# Tuning a minibinder against a molybdopterin synthase sulfur carrier subunit

The starting design is an 80-residue helical minibinder that lays two helices against the molybdopterin synthase sulfur carrier subunit of Streptomyces sp. I6. Helix 1 runs along target I80 to E85. Helix 2 covers a sheet bearing target L10, F12 and I80, with target R16 and R23 near one end and the acidic E62/E63 loop near the other.

Target: MIMGTDVQVLYFGILREMYVQAREEHFSLASGATVADLVERIGERHPPFVPIRERIRIAVNEEFAASGHVLSTGDTVALIPRSPEDRTATAS

Starting design: GLEPEVAYLIELLEEANPREFLTLAKIIVRALRGPSPRGREEVERRIREELEEAKRREGLSDEEVDRIWREIEEEFRRVQ

The two are predicted to dock like this:
């Protein structure tokens, strides 16, 4: 039987109010899906997320992960906005 | 002071329910892997302060706070 990859996503900060308007969501992805694939799926479901996707850090099971990280069923994926000061656009 | 990125992560604890708090706290602790003992102590103090605030905000019992804190302490131990 072909099995997908089922993950739970937690949204923090401004994602909750502005871009996704949820604290958490479930995603069913293709087997072998990566963090990058999940990011694409989030953007498809929530178009306002697309322009800010580069400003989001991603942790899988409490560890920051790269976009190529392969996800597993049961993973918890936290999306955490970068601080404005961490970006080169620090105006102050 | 704390690195701006770490300070921002700690700030997000202000909006966290107990499950989210524990998840974020573990992320913060793991992100500190390898820093000086002084930096770790400051982060631990700040997380403890936020847990006391969360106790008031969420109406947590002493038992719930102790359980959450024990898990955070375990994480600090694990990353040493």
């Amino acid at each position: 039987m072909i099995m997908g990859t089922d993950v739970q996503v937690l949204y923090f900060g401004i994602l909750r109010e502005m871009y996704v308007q949820a604290r958490e969501e479930h995603f069913s992805l293709a087997s072998g899906a990566t963090v990058a694939d999940l990011v694409e799926r989030i953007g498809e479901r929530h178009p306002p997320f697309v322009p800010i996707r580069e400003r989001i850090r991603i942790a899988v099971n409490e560890e920051f992960a790269a976009s190529g990280h392969v996800l597993s069923t049961g993973d918890t994926v936290a999306l955490i906005p970068r601080s404005p000061e961490d970006r080169t656009a620090t105006a102050s | 002071g704390l690195e701006p990125e770490v300070a921002y992560l700690i700030e997000l604890l202000e909006e966290a329910n107990p499950r989210e708090f524990l998840t974020l706290a573990k992320i913060i602790v793991r992100a500190l892997r390898g820093p000086s003992p002084r930096g770790r102590e400051e982060v631990e103090r700040r997380i403890r302060e936020e847990l006391e605030e969360a106790k008031r905000r969420e109406g947590l019992s002493d038992e719930e706070v102790d359980r959450i804190w024990r898990e955070i302490e375990e994480e600090f131990r694990r990353v040493q």

All structures and binding outcomes here come from computation, not measurement. Mutations are in the binder, and each mutant is compared with its parent, the best design so far.

## Helix 1 and the target's arginines

Q: What does Y8H/L9M do to predicted affinity?

A: Nothing meaningful. In helix 1, H8 keeps the tyrosine's contacts with target R82 and S83 and hydrogen-bonds to the P81 backbone. M9 reaches target F64 as well as I80. The additions bring no clear benefit, so the parent stays.

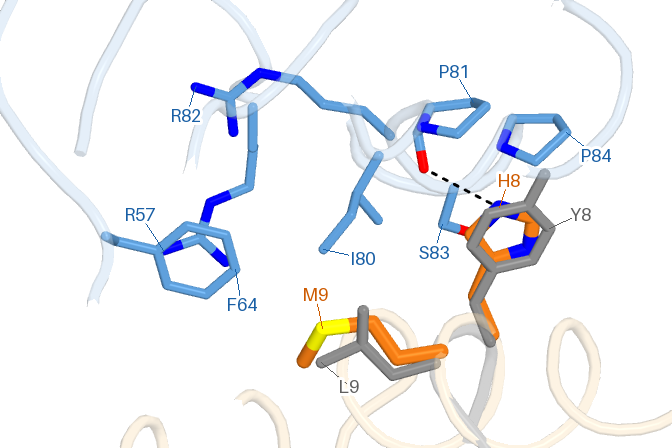
Y8H/L9M near target F64 and I80 to P84, with old side chains gray, new ones orange and target residues blue. In every panel, a dashed line is a polar contact in that particular model; a bond that most other predictions lack is treated as absent in the text.

Q: Does L12I/E20Y favour binding or disfavour it?

A: The prediction strongly disfavours it. E20, in helix 2, rests on target F12 and forms salt bridges with R16 and R23. Y20 gains target L10 and a hydrogen bond to E24, but cannot replace that charge pairing. Binder E15 also loses its backbone hydrogen bonds to both arginines. Position 12 only grazes the target either way.

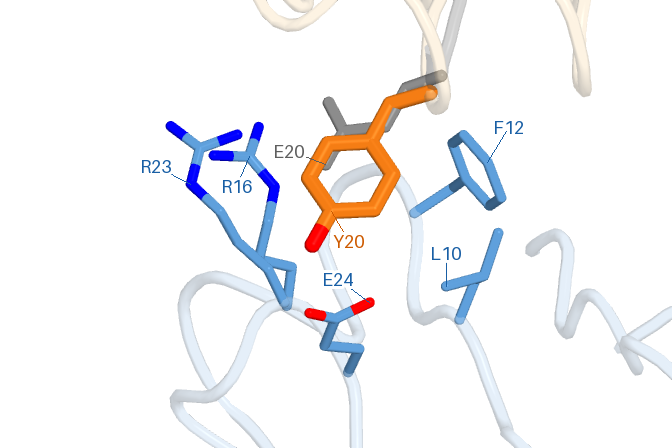
E20Y among target L10, F12, R16, R23 and E24.

Q: Is E5L/E20N predicted to be the better binder?

A: No, worse. L5 still touches target R57 and N20 still touches target F12, but neither carries a charge. Losing the salt bridges at both positions probably accounts for the drop.

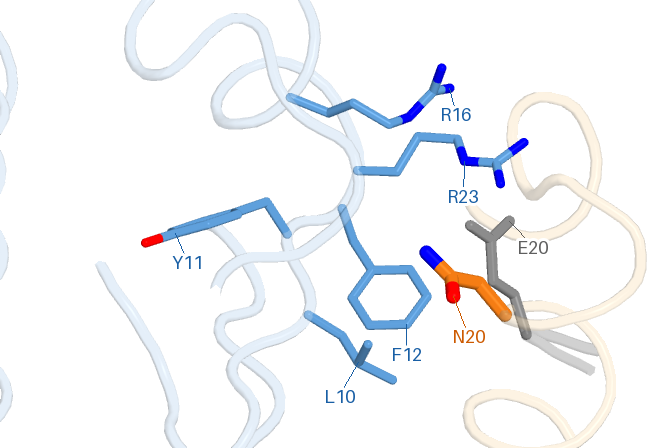
E20N beside target F12, R16 and R23.

Q: Does L9Q/E41D gain or lose predicted affinity?

A: It gains, and becomes the parent. L9 lies against target I80, whereas polar Q9 only brushes it, and position 41 in helix 3 makes no lasting contact. Binder E5 trades its bridge to target R57 for contact with R82 and a hydrogen bond to the S83 backbone. These contacts offer no clear explanation.

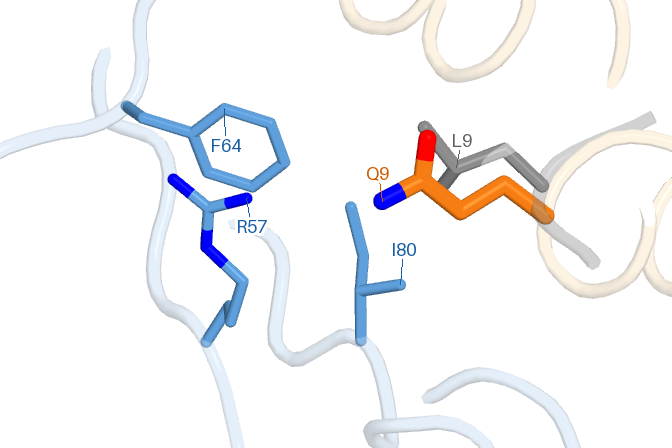
L9Q near target R57, F64 and I80.

## Helix 2 across the sheet

Q: Would E20Q/L24Q/I27M/R30L be a gain or a loss for binding?

A: A large predicted loss. Q24 and M27 keep their predecessors' partners. Q20 hydrogen-bonds to target R23 but forms no salt bridges. L30 touches target F64, giving up the arginine's bridge to E62 and hydrogen bond to the N61 backbone. Removing charge pairs at both ends of the helix is the likely cost.

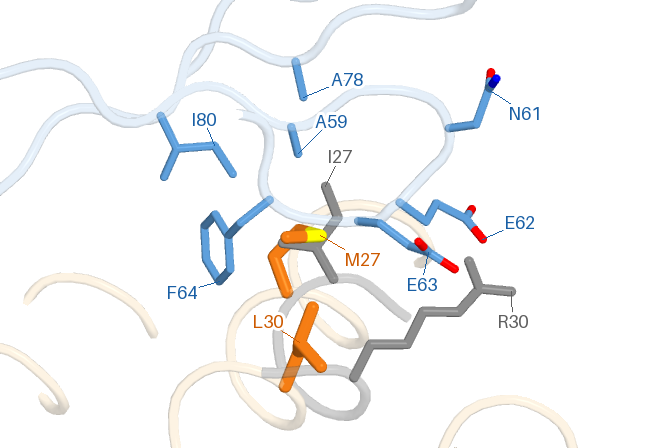
I27M/R30L by target A59, N61, E62, F64 and I80.

Q: Does Y8L/E20W make the binder weaker?

A: Yes, it is predicted to be far weaker, with no reliable placement on the target. It removes both the ring lying along target P81 to P84 and the acid paired with target R16 and R23.

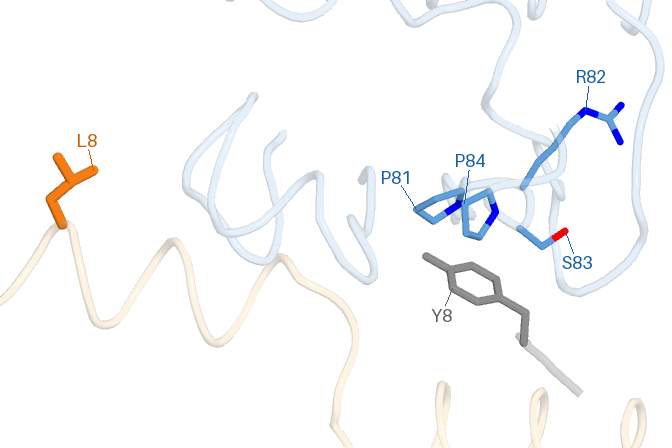
Y8L overlaid on the parent's pose, beside target P81 to P84.

Q: What does T23V/I27T/R33H/E63G do to predicted affinity?

A: Raises it, and all four mutations carry forward. V23 keeps target L10 and adds T76, plausibly suiting this surface better without a hydroxyl. Smaller T27 keeps target E62 and F64 but releases A59 and I80. H33, in a loop, and G63, in helix 4, make no lasting contact. No single mutation can take the credit.

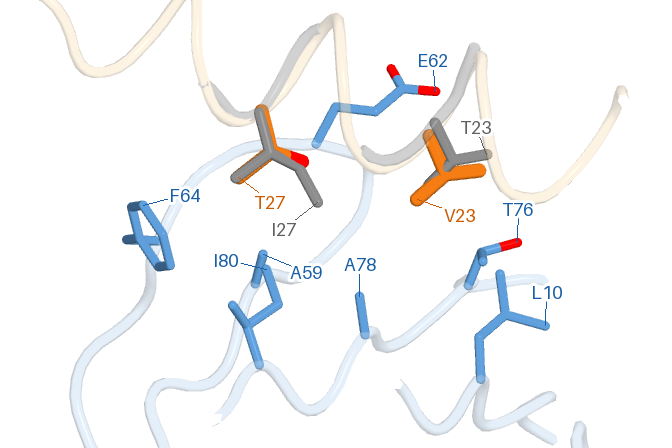
T23V/I27T against target L10, E62, F64 and T76.

Q: Does E5S/E20M/L24I/R30Y favour binding or disfavour it?

A: It strongly disfavours predicted binding, and no credible complex emerges. I24 is a conservative change over target F12 and I80. The other mutations strip three charged side chains from the interface, which seems the likelier cause.

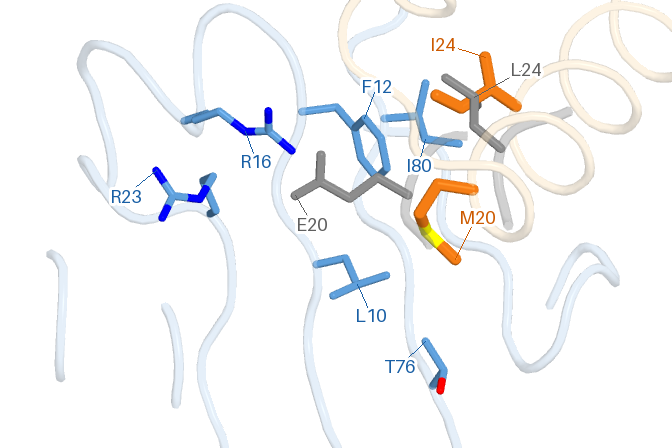
E20M/L24I near target F12, R16, R23 and I80.

Q: Is E20W/A31L predicted to bind better?

A: No, much worse, and the binder shifts. W20 spreads over target L10, F12, T76 and A78 without the arginine bridges. Position 31, in helix 2, moves from target F64 to R57. Extra hydrophobic contact apparently cannot make up for the lost charge pairing and altered fit.

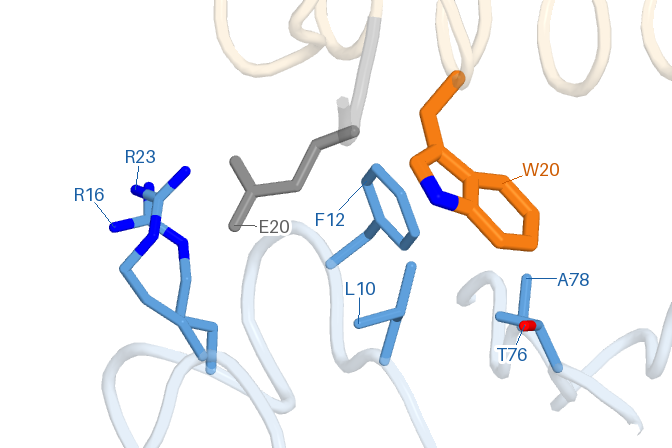
W20, from E20W, with target L10, F12, R16, R23, T76 and A78.

Q: Does R19M/L24I gain or lose predicted affinity?

A: Neither. R19, early in helix 2, only skims target T76, while M19 settles against L10. I24 covers target F12 and I80 as leucine does, suggesting that either hydrophobic shape fits.

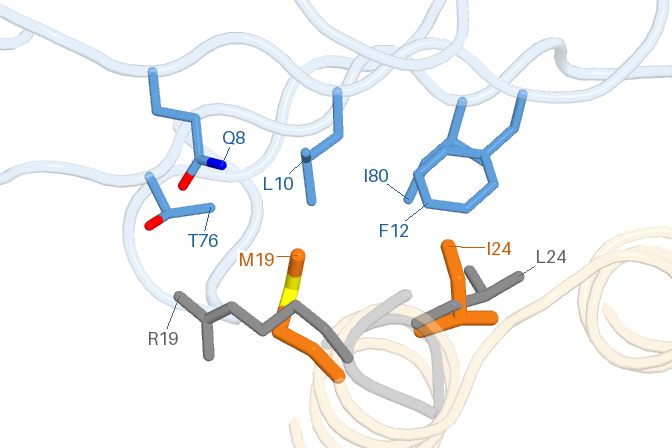
R19M/L24I over target L10, F12, T76 and I80.

## The acidic loop and its surroundings

Q: Would E5A/R19P/E20D/R30F be a gain or a loss?

A: A large predicted loss, with no dependable pose. A5 cannot make the glutamate's hydrogen bond to target S83, and F30 cannot pair with target E62. D20 keeps its charge but has less reach, and proline may disturb helix 2. Their effects cannot be separated.

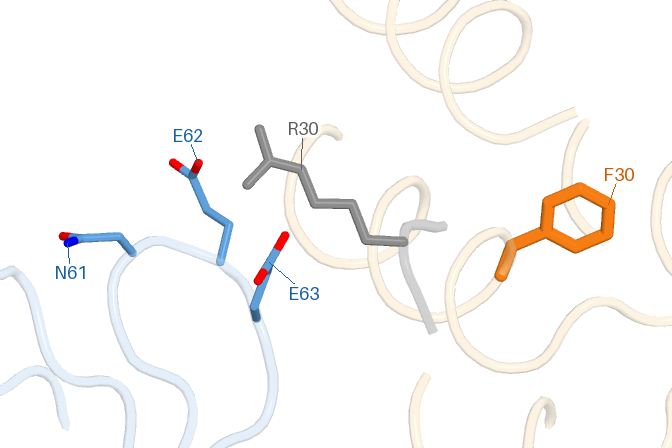
R30F overlaid on the parent's pose, by target N61, E62 and E63.

Q: Does K26V/A31M weaken predicted binding?

A: Yes. V26 still touches target E62 but removes a positive charge beside that acid. M31 loses the alanine's contact with target F64 and merely grazes R57. As with leucine, a larger residue may fit poorly here.

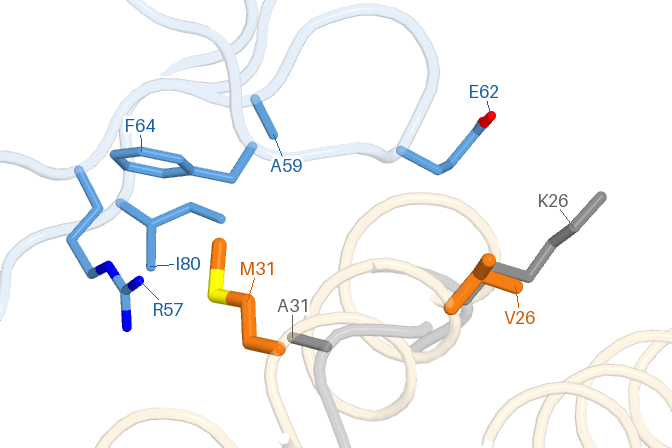
K26V/A31M near target R57, E62 and F64.

Q: What does R19N/R30N do to predicted affinity?

A: It holds steady. N19 hardly reaches the target. N30 gives up the salt bridge to target E62, but hydrogen-bonds to that residue's backbone and touches E63. A neutral hydrogen-bond donor can apparently stand in for the arginine.

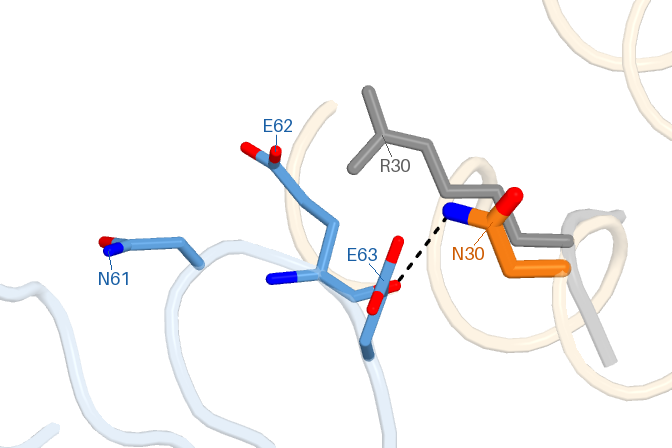
R30N at target N61, E62 and E63.

Q: Does V23P/R30E favour binding or disfavour it?

A: The prediction strongly disfavours it. P23 leaves target L10 and T76 for E62, and puts a helix breaker within helix 2. E30 loses the arginine's bonds and sets an acid against target E63. Helix strain and charge repulsion could both contribute.

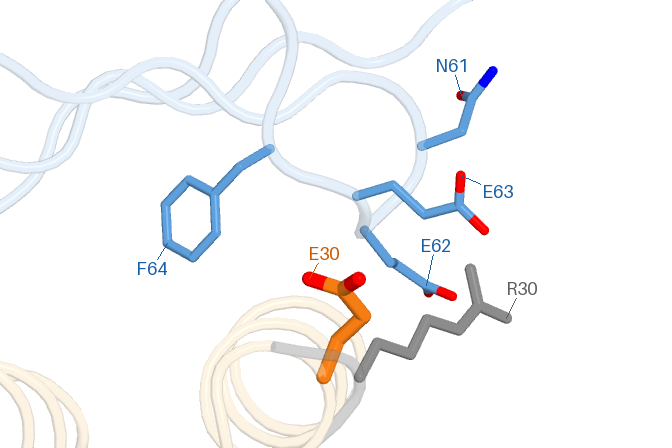
R30E facing target N61, E62, E63 and F64.

Q: Is Y8D/T27I/A31G/P37K predicted to be the better binder?

A: No, comparable. D8 keeps only target P84, while I27 regains target A59 and I80. G31 scarcely meets target F64, and position 37 in helix 3 has no lasting contact. Gains and losses may cancel, but the ring at position 8 looks dispensable.

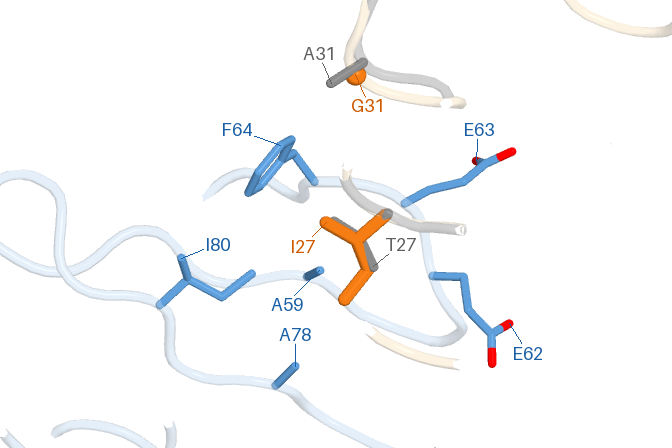
T27I/A31G near target A59, E62, F64 and I80.

## The margins of the binding face

Q: Does E15K/R19F gain or lose predicted affinity?

A: Neither. K15, in helix 1, turns a like-charge encounter with target E17 into a salt bridge and keeps the backbone hydrogen bonds to R16 and R23. F19 lies on target Q8, L10 and T76. These contacts look attractive, yet leave the parent in place.

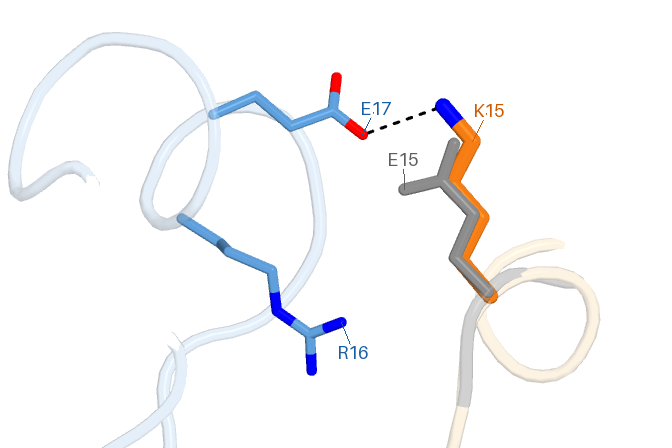
E15K beside target R16 and E17.

Q: Would L12N/E20D/K26R/R30W be a gain or a loss?

A: A large predicted loss, with no trustworthy placement. N12 puts a polar group near target F12 and I80, and W30 replaces the arginine bonded to target E62, although R26 stays positive. This second setback involving D20 suggests, without isolating it, that length matters alongside charge.

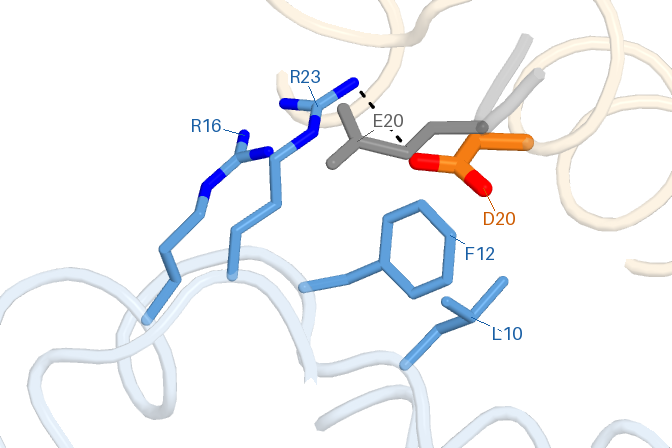
E20D near target F12, R16 and R23.

Q: Does A31G/G39I make the binder weaker?

A: No, it is predicted to be stronger and becomes the parent. G31 loosens contact with target F64, and I39, in helix 3, has no steady partner on the target. Binder E5 now bridges target R57 and R82, but it also does so in several neutral mutants. The contacts leave the gain unexplained.

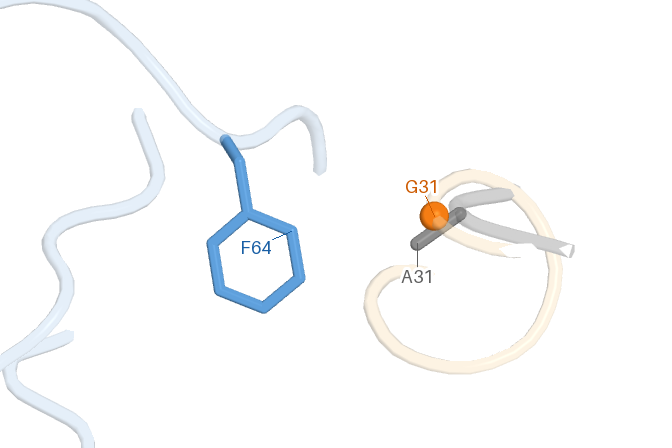
A31G next to target F64.

## What the target asks of a binder

The best design overall carries L9Q/T23V/I27T/A31G/R33H/G39I/E41D/E63G. It is predicted to bind far better than the start, with a confidently modelled interface.

Final design: GLEPEVAYQIELLEEANPREFLVLAKTIVRGLHGPSPRIRDEVERRIREELEEAKRREGLSDGEVDRIWREIEEEFRRVQ

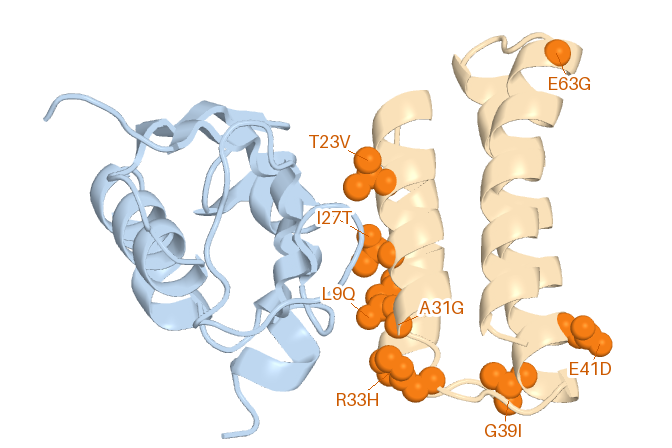
The final complex, target pale blue and binder pale orange, with side chains that differ from the start as orange spheres.

The predictions most consistently favour glutamate at binder position 20, resting on target F12 and bridging R16 and R23. Every mutant replacing it fares worse, even with aspartate, though each also carries other mutations.

Over the sheet, they favour modest hydrophobic residues: valine at 23 against target L10, and leucine or isoleucine at 24 against target F12 and I80. Position 27 accepts threonine or isoleucine near target F64, and position 31 does best with glycine or alanine.

At the acidic loop, they favour lysine at 26 and arginine at 30, both paired with target E62, with asparagine a workable substitute at 30. In helix 1, the best design keeps E5 by target R57 and R82, and Y8 along target P81 to P84. Positions 8, 15 and 19 tolerate varied side chains.

The predictions argue against replacing E20, placing an acid or a bulky hydrophobic residue at 30, enlarging 31, or putting proline in helix 2. Additional contacts alone do not reliably improve predicted binding.